The target was the acetolactate synthase small subunit from Rhizobiaceae.

Target sequence: MLIQQLPDEPVAGAIIVKLYRYGDEVRGYVRQVVDPSKDDVIFPGEEMEPEAAFRLAEAHSRGEAPIYVELVEDVQWDSNWGTLIS

Starting nanobody (VHH) sequence: QVQLQESGGGLVQAGGSLRLSCTTSGFTFGGKSMSWFRQAPGEEREFVGAISGSDGRTDYADSVKGRFTISRDNAKNTFYLQMNSLKTEDTAVYYCAKGKVVFLLGNIHAYDYWGQGTQVTVSS

Predicted starting complex, target first:
């Protein structure tokens, strides 16, 4: 799965996986841009492990919506999640 | 760029009231959610309450429910926290915080932008 880092202004429909650190773990959320003037939509509303977040993002993308990642709190990319492209 | 600035903190006697403001800039104000957090010395940041951008509904931590009210003024790009019946345990630095979603209201990792904080001190 090819994944890009989150741009400043993602298009409507974009699915974003945000990854952060919680202690020694990496956790994340999945959100989708529907209307940039409003809050994004979140699913399922719980944090999850990164692998689960990317599986969920891919299922919702259905090969059409772009998937971006937002890495915060010094999270390092893990090649098991996919291929990060610039 | 997104900026948040709290104001209105100060010293107040127990039983008193105080209104905090969070002035915002750098994003479209309408349709956006906002949360208030607080942090007492030596404690973790604690969720206080939030206002939903979609319908203006509010949600509060149990410790403040019935005493605190969140509101907003779209014309001024400002969120408010009205604090009534203040207790000494309400003493903390209060922060406004913004993320992309209304999500697990107490999860600090859902919030991308934080103000500098305003001190509230409640004396007995």

All structures and effects described here came from computational prediction, and real binding may differ.

G53N/F103Q weakened predicted binding relative to the starting nanobody, which remained the current lead. In the binder, F103 of CDR3 had rested on target I42, while G53 of CDR2 only grazed target D39. The variant could not be placed reliably, perhaps because polar glutamine replaced a hydrophobic contact.

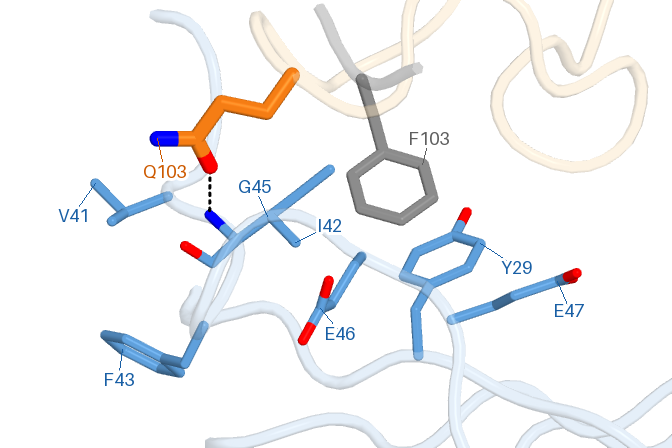
F103Q near target Y29 and I42, with the old side chain gray, the new one orange and target residues blue. In every panel, a dashed line is a polar contact in that particular model; the text goes by what most predictions agree on, which may be fewer bonds.

S33Q/H109E was expected to reduce affinity sharply. Binder S33 in CDR1 had hydrogen-bonded to target D39, and binder H109 had lain against target Y20 while bonding to K18 and E73. No dependable pose emerged. Glutamine may have been too long, and glutamate may have repelled target E73.

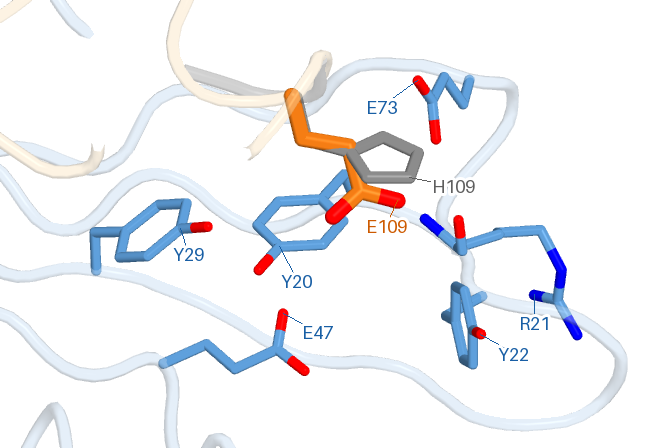
H109E overlaid on the earlier pose, near target Y20 and E73.

With V101G/V102Y, predicted binding was stronger, and this design became the current lead. Binder V101 had packed against target R31, D40 and I42, and binder V102 against target D39, yet both replacements made only glancing contact. The contacts did not explain the gain, although glycine may have let CDR3 bend more comfortably.

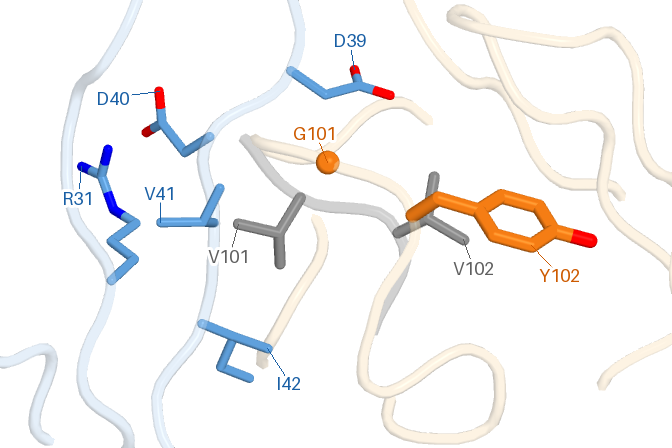
V101G/V102Y beside target R31, D39, D40 and I42.

G53L/G101K made predicted binding much weaker than in the current lead. Both binder glycines had sat at the edge of target D39, with G101 also near target D40. The variant had no reliable pose, possibly because one or both sites lacked room for a long side chain.

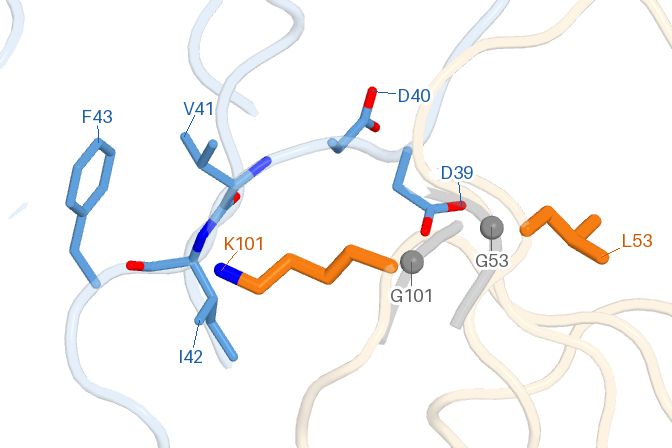
G53L/G101K overlaid on the earlier pose, near target D39, D40 and I42.

A large loss of affinity was predicted for F103I/H109E, and its placement was uncertain. Binder F103 had covered target Y29 and I42, and binder H109 had still bonded to target E73. This second setback with H109E fitted repulsion between two acids, though that mutation was never tested alone.

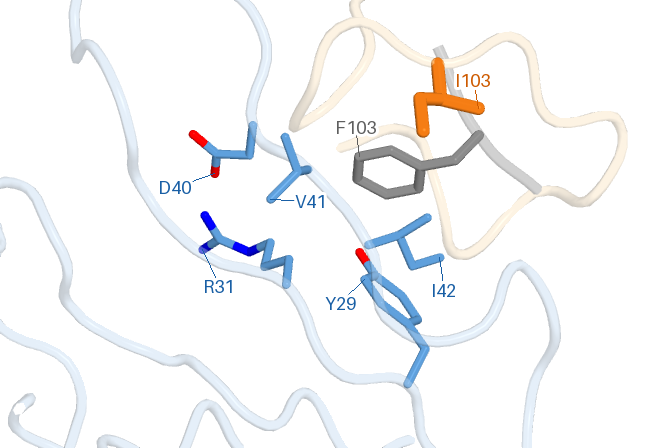
F103I overlaid on the earlier pose, near target Y29 and I42.

G101Y/F103M also gave far weaker predicted binding, with no trustworthy pose. It put a bulky ring where the binder's glycine had skirted target D39 and D40, and a flexible chain where its phenylalanine had met target Y29 and I42. Crowding at position 101 was again a plausible cause.

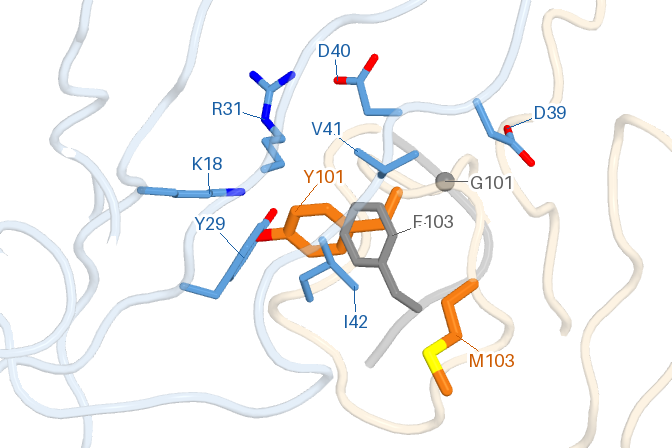
G101Y/F103M overlaid on the earlier pose, near target Y29, D39, D40 and I42.

K32R/F103L was expected to enhance affinity, and both mutations entered the current lead. Binder R32 kept lysine's packing against target S37 and K38 and added hydrogen bonds to the backbone of P36 and K38. Binder L103 retained the contacts with target Y29 and I42. Elsewhere, binder L105 reached target E47 and binder A110 met target Y29. The gain could have come from the new bonds, from CDR3 settling around a smaller side chain, or both.

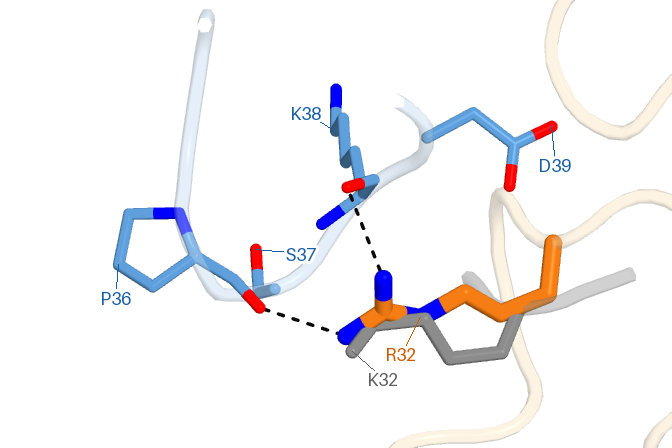
K32R beside target P36, S37, K38 and D39.

For Y102M/L105E, predicted binding fell steeply and no convincing pose was found. Binder Y102 had only brushed target D39 and I42, whereas binder L105 had leaned on target Y29 and E47. A glutamate there would probably give up nonpolar packing and face a like charge.

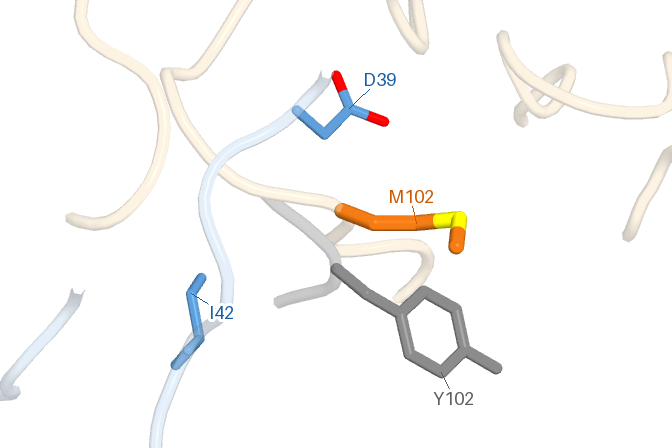
Y102M near target D39 and I42.

G31S/L105S was expected to reduce affinity greatly, and the binding geometry was unresolved. Binder G31 had shared a backbone hydrogen bond with target D39, which might depend on glycine's conformational freedom. At binder position 105, small, polar serine probably could not replace leucine against target Y29 and E47.

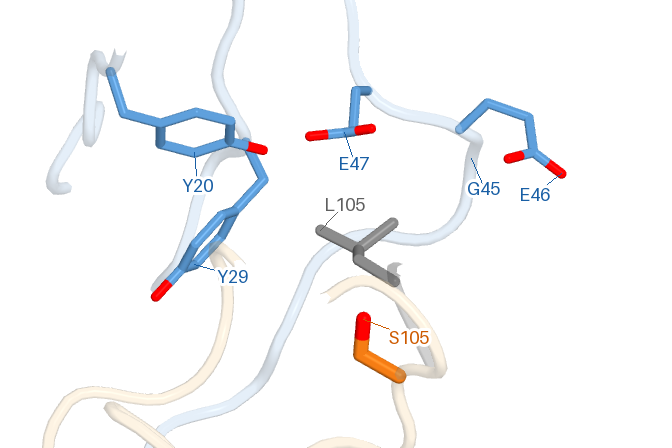
L105S overlaid on the earlier pose, near target Y29, E46 and E47.

K100Y/L105P left predicted binding much weaker. Binder Y100 kept lysine's contact with target R31 and its backbone bond to D40, while removing a positive charge beside R31. However, binder P105 made no lasting contact where leucine had met target Y29 and E47, and binder N107 lost its bond to the backbone of target R21. Proline may have distorted this stretch of CDR3.

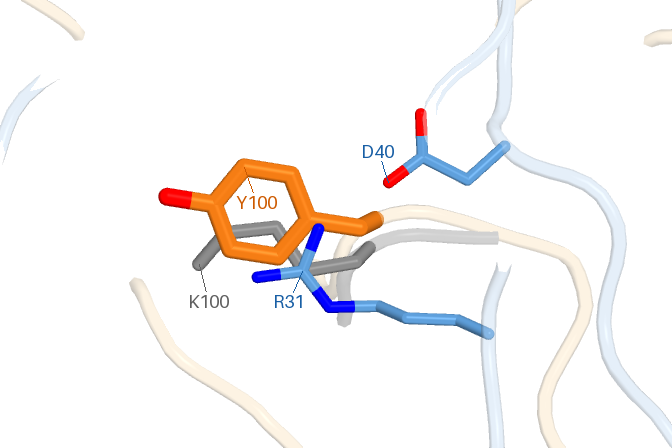
K100Y beside target R31 and D40.

N107D/Y111L brought a steep drop in expected affinity and no reliable pose. Binder N107 had rested on target Y20 and bonded to the backbone of R21, while binder Y111 scarcely reached target K18. Aspartate lacks asparagine's side-chain hydrogen-bond donor and adds a charge, either of which may have mattered.

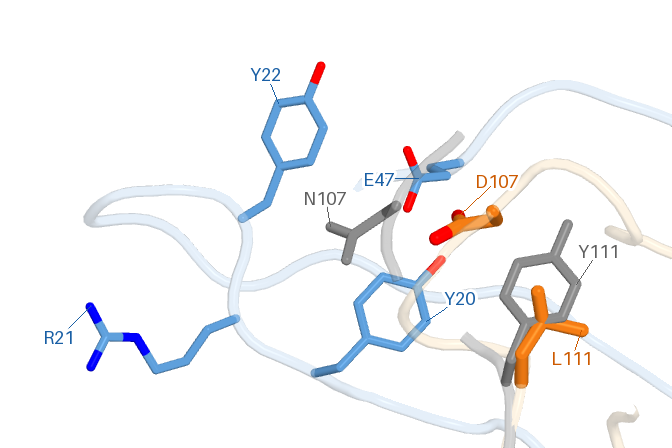
N107D/Y111L overlaid on the earlier pose, near target Y20, R21 and Y22.

With S33T/K100Y, predicted binding was far weaker. Binder T33 preserved the bonds to target D39, and binder Y100 the contacts with target R31 and D40. Packing shifted elsewhere: binder R32, L103 and L105 lost target S37, Y29 and E47, respectively. New contacts from binder L103 to target G45, and from binder L104 to target Y29 and I42, apparently did not compensate.

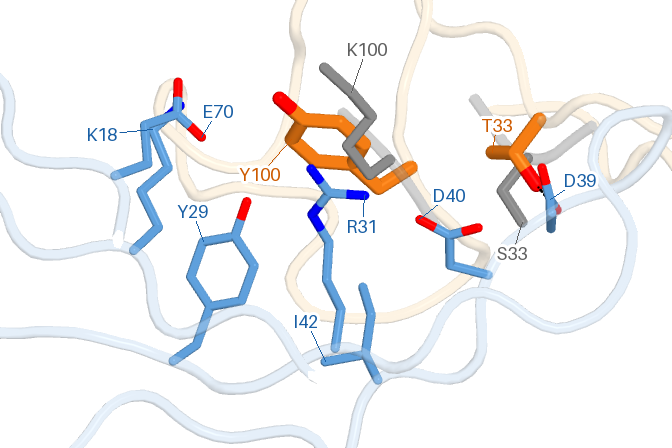
S33T/K100Y near target R31, D39 and D40.

T28A/N107H was expected to reduce affinity. Binder position 28 stayed at the fringe of target S37. Binder H107 kept asparagine's contacts with target Y20 and R21 and added Y22, while binder H109 gained a backbone bond to target K18. These contacts offered no clear reason for the decline.

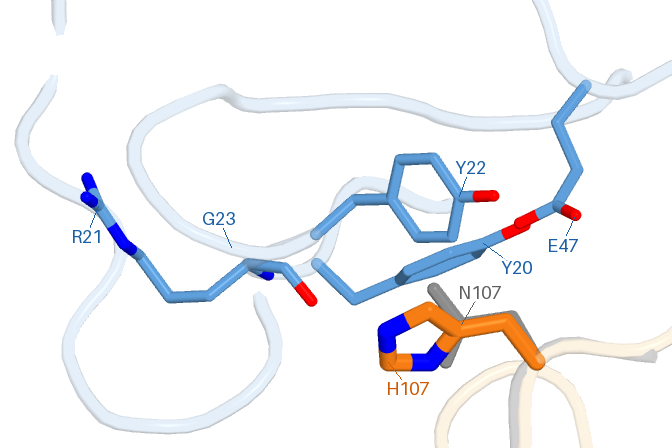
N107H beside target Y20, R21 and Y22.

R32K/L105F strengthened predicted binding and became the current lead. The binder's restored K32 still bonded to the backbone of target P36 and packed against S37 and K38, but lacked arginine's bond to K38. Binder F105 kept leucine's contacts with target Y29 and E47 and extended to E46. Its broad ring plausibly suited the tyrosine and the nonpolar stems of the glutamates, although the two mutations were not separated.

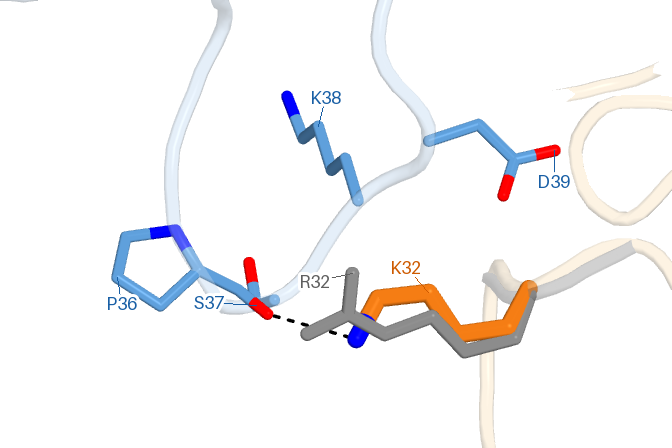
R32K beside target P36, S37, K38 and D39.

Y102K/N107D was predicted to bind much more weakly and could not be placed with confidence. Binder Y102 had been marginal to target D39 and I42, while binder N107 had lain against target Y20 and Y22. Both designs carrying D107 fared badly, suggesting that a carboxylate suited this aromatic patch poorly.

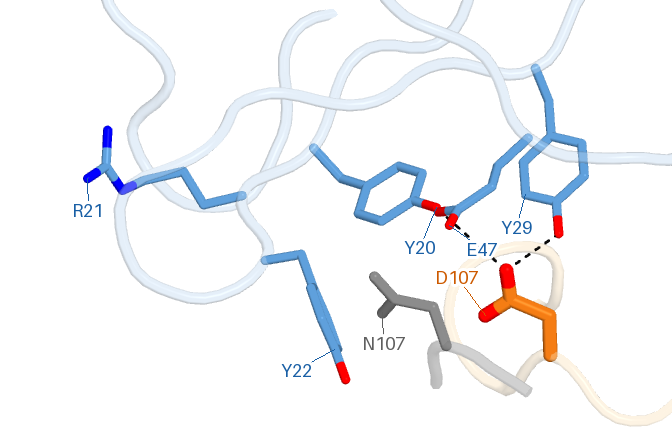
N107D near target Y20, R21 and Y22.

K100Y/Y102H lowered expected affinity. Binder Y100 kept the contact with target R31 and the backbone bond to D40, and added packing on D40. Binder H102 remained as peripheral as tyrosine, and binder F105 gained target G45. The contacts did not account for the loss, but removing the like charge beside target R31 had again brought no net benefit.

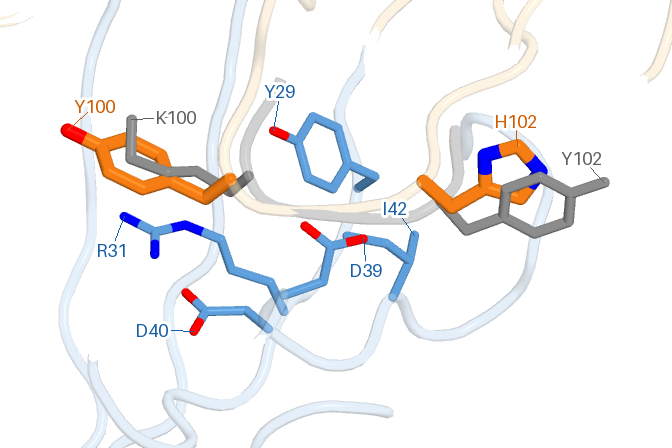
K100Y/Y102H near target R31, D39, D40 and I42.

After K100Y/F105I, predicted binding was much weaker. Binder Y100 hydrogen-bonded to target R31 but lost the backbone bond to D40, and binder I105 merely skimmed target Y29, I42 and G45. Binder G31 lost its bond to target D39, and binder L103 left target Y29 and I42. New contacts with target D39, including a salt bridge from binder K98, seemingly could not offset this loosening.

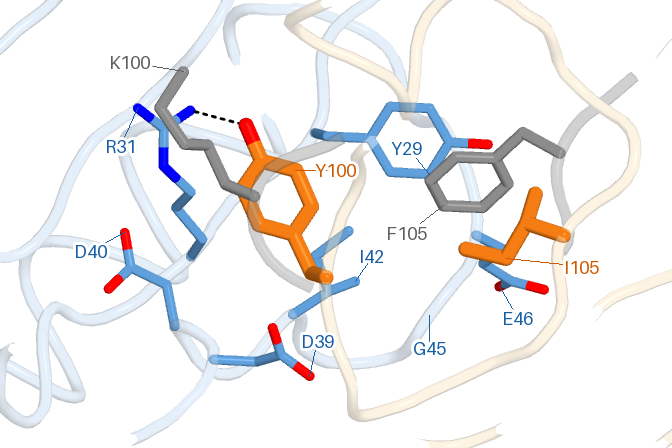
K100Y/F105I near target Y29, R31, D40 and I42.

K32R/F105S was expected to reduce affinity substantially and yielded no dependable pose. Binder R32 had already fitted against target P36, S37 and K38 in an earlier lead, which differed from this design only in having leucine at 105. That pointed to the serine, which probably offered too little surface to cover target Y29, E46 and E47.

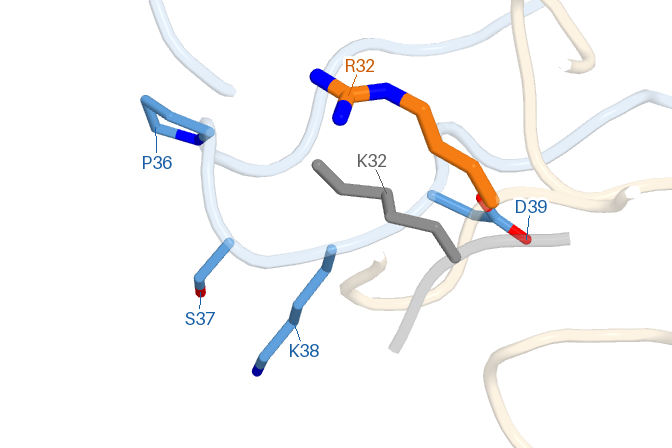
K32R overlaid on the earlier pose, near target P36, S37 and K38.

The best design overall was the one produced by R32K/L105F. It carried V101G/V102Y/F103L/L105F relative to the start, with far stronger predicted binding and a confidently modelled interface.

Final sequence: QVQLQESGGGLVQAGGSLRLSCTTSGFTFGGKSMSWFRQAPGEEREFVGAISGSDGRTDYADSVKGRFTISRDNAKNTFYLQMNSLKTEDTAVYYCAKGKGYLLFGNIHAYDYWGQGTQVTVSS

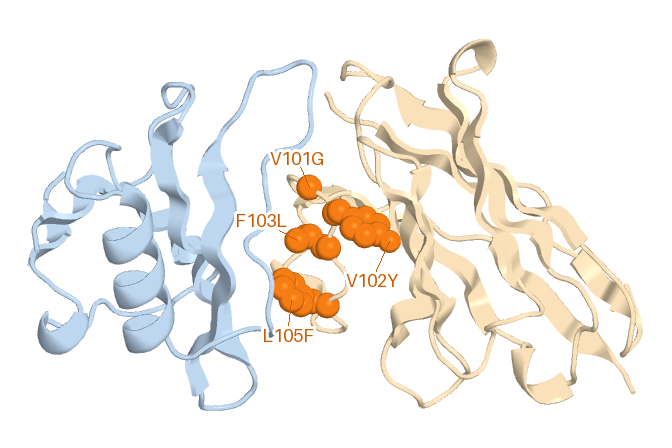
The whole final complex, with the target pale blue, the binder pale orange and side chains that differ from the start as orange spheres.

The predictions favored a binder that held the target's P36 to D39 loop with CDR1. Binder G31 and the small hydroxyl-bearing S33 hydrogen-bonded to target D39, while a long basic residue at 32, lysine or arginine, lay along target S37 and K38. In CDR3 they favored hydrophobic cover around target Y29, with binder L103 reaching target I42 and aromatic binder F105 reaching target E46 and E47. Binder N107, H109 and A110 gathered around target Y20, with the histidine bonding to target E73, and binder D112 formed a salt bridge with target K18.

The preferred binder also had K100, despite the nearby target R31, followed by glycine at 101 and tyrosine at 102. Although mutations came in pairs and individual blame was mostly uncertain, the predictions argued against acids at binder positions 105, 107 and 109, long or bulky residues at 101, replacing G53, tyrosine at 100, and serine, proline or isoleucine at 105.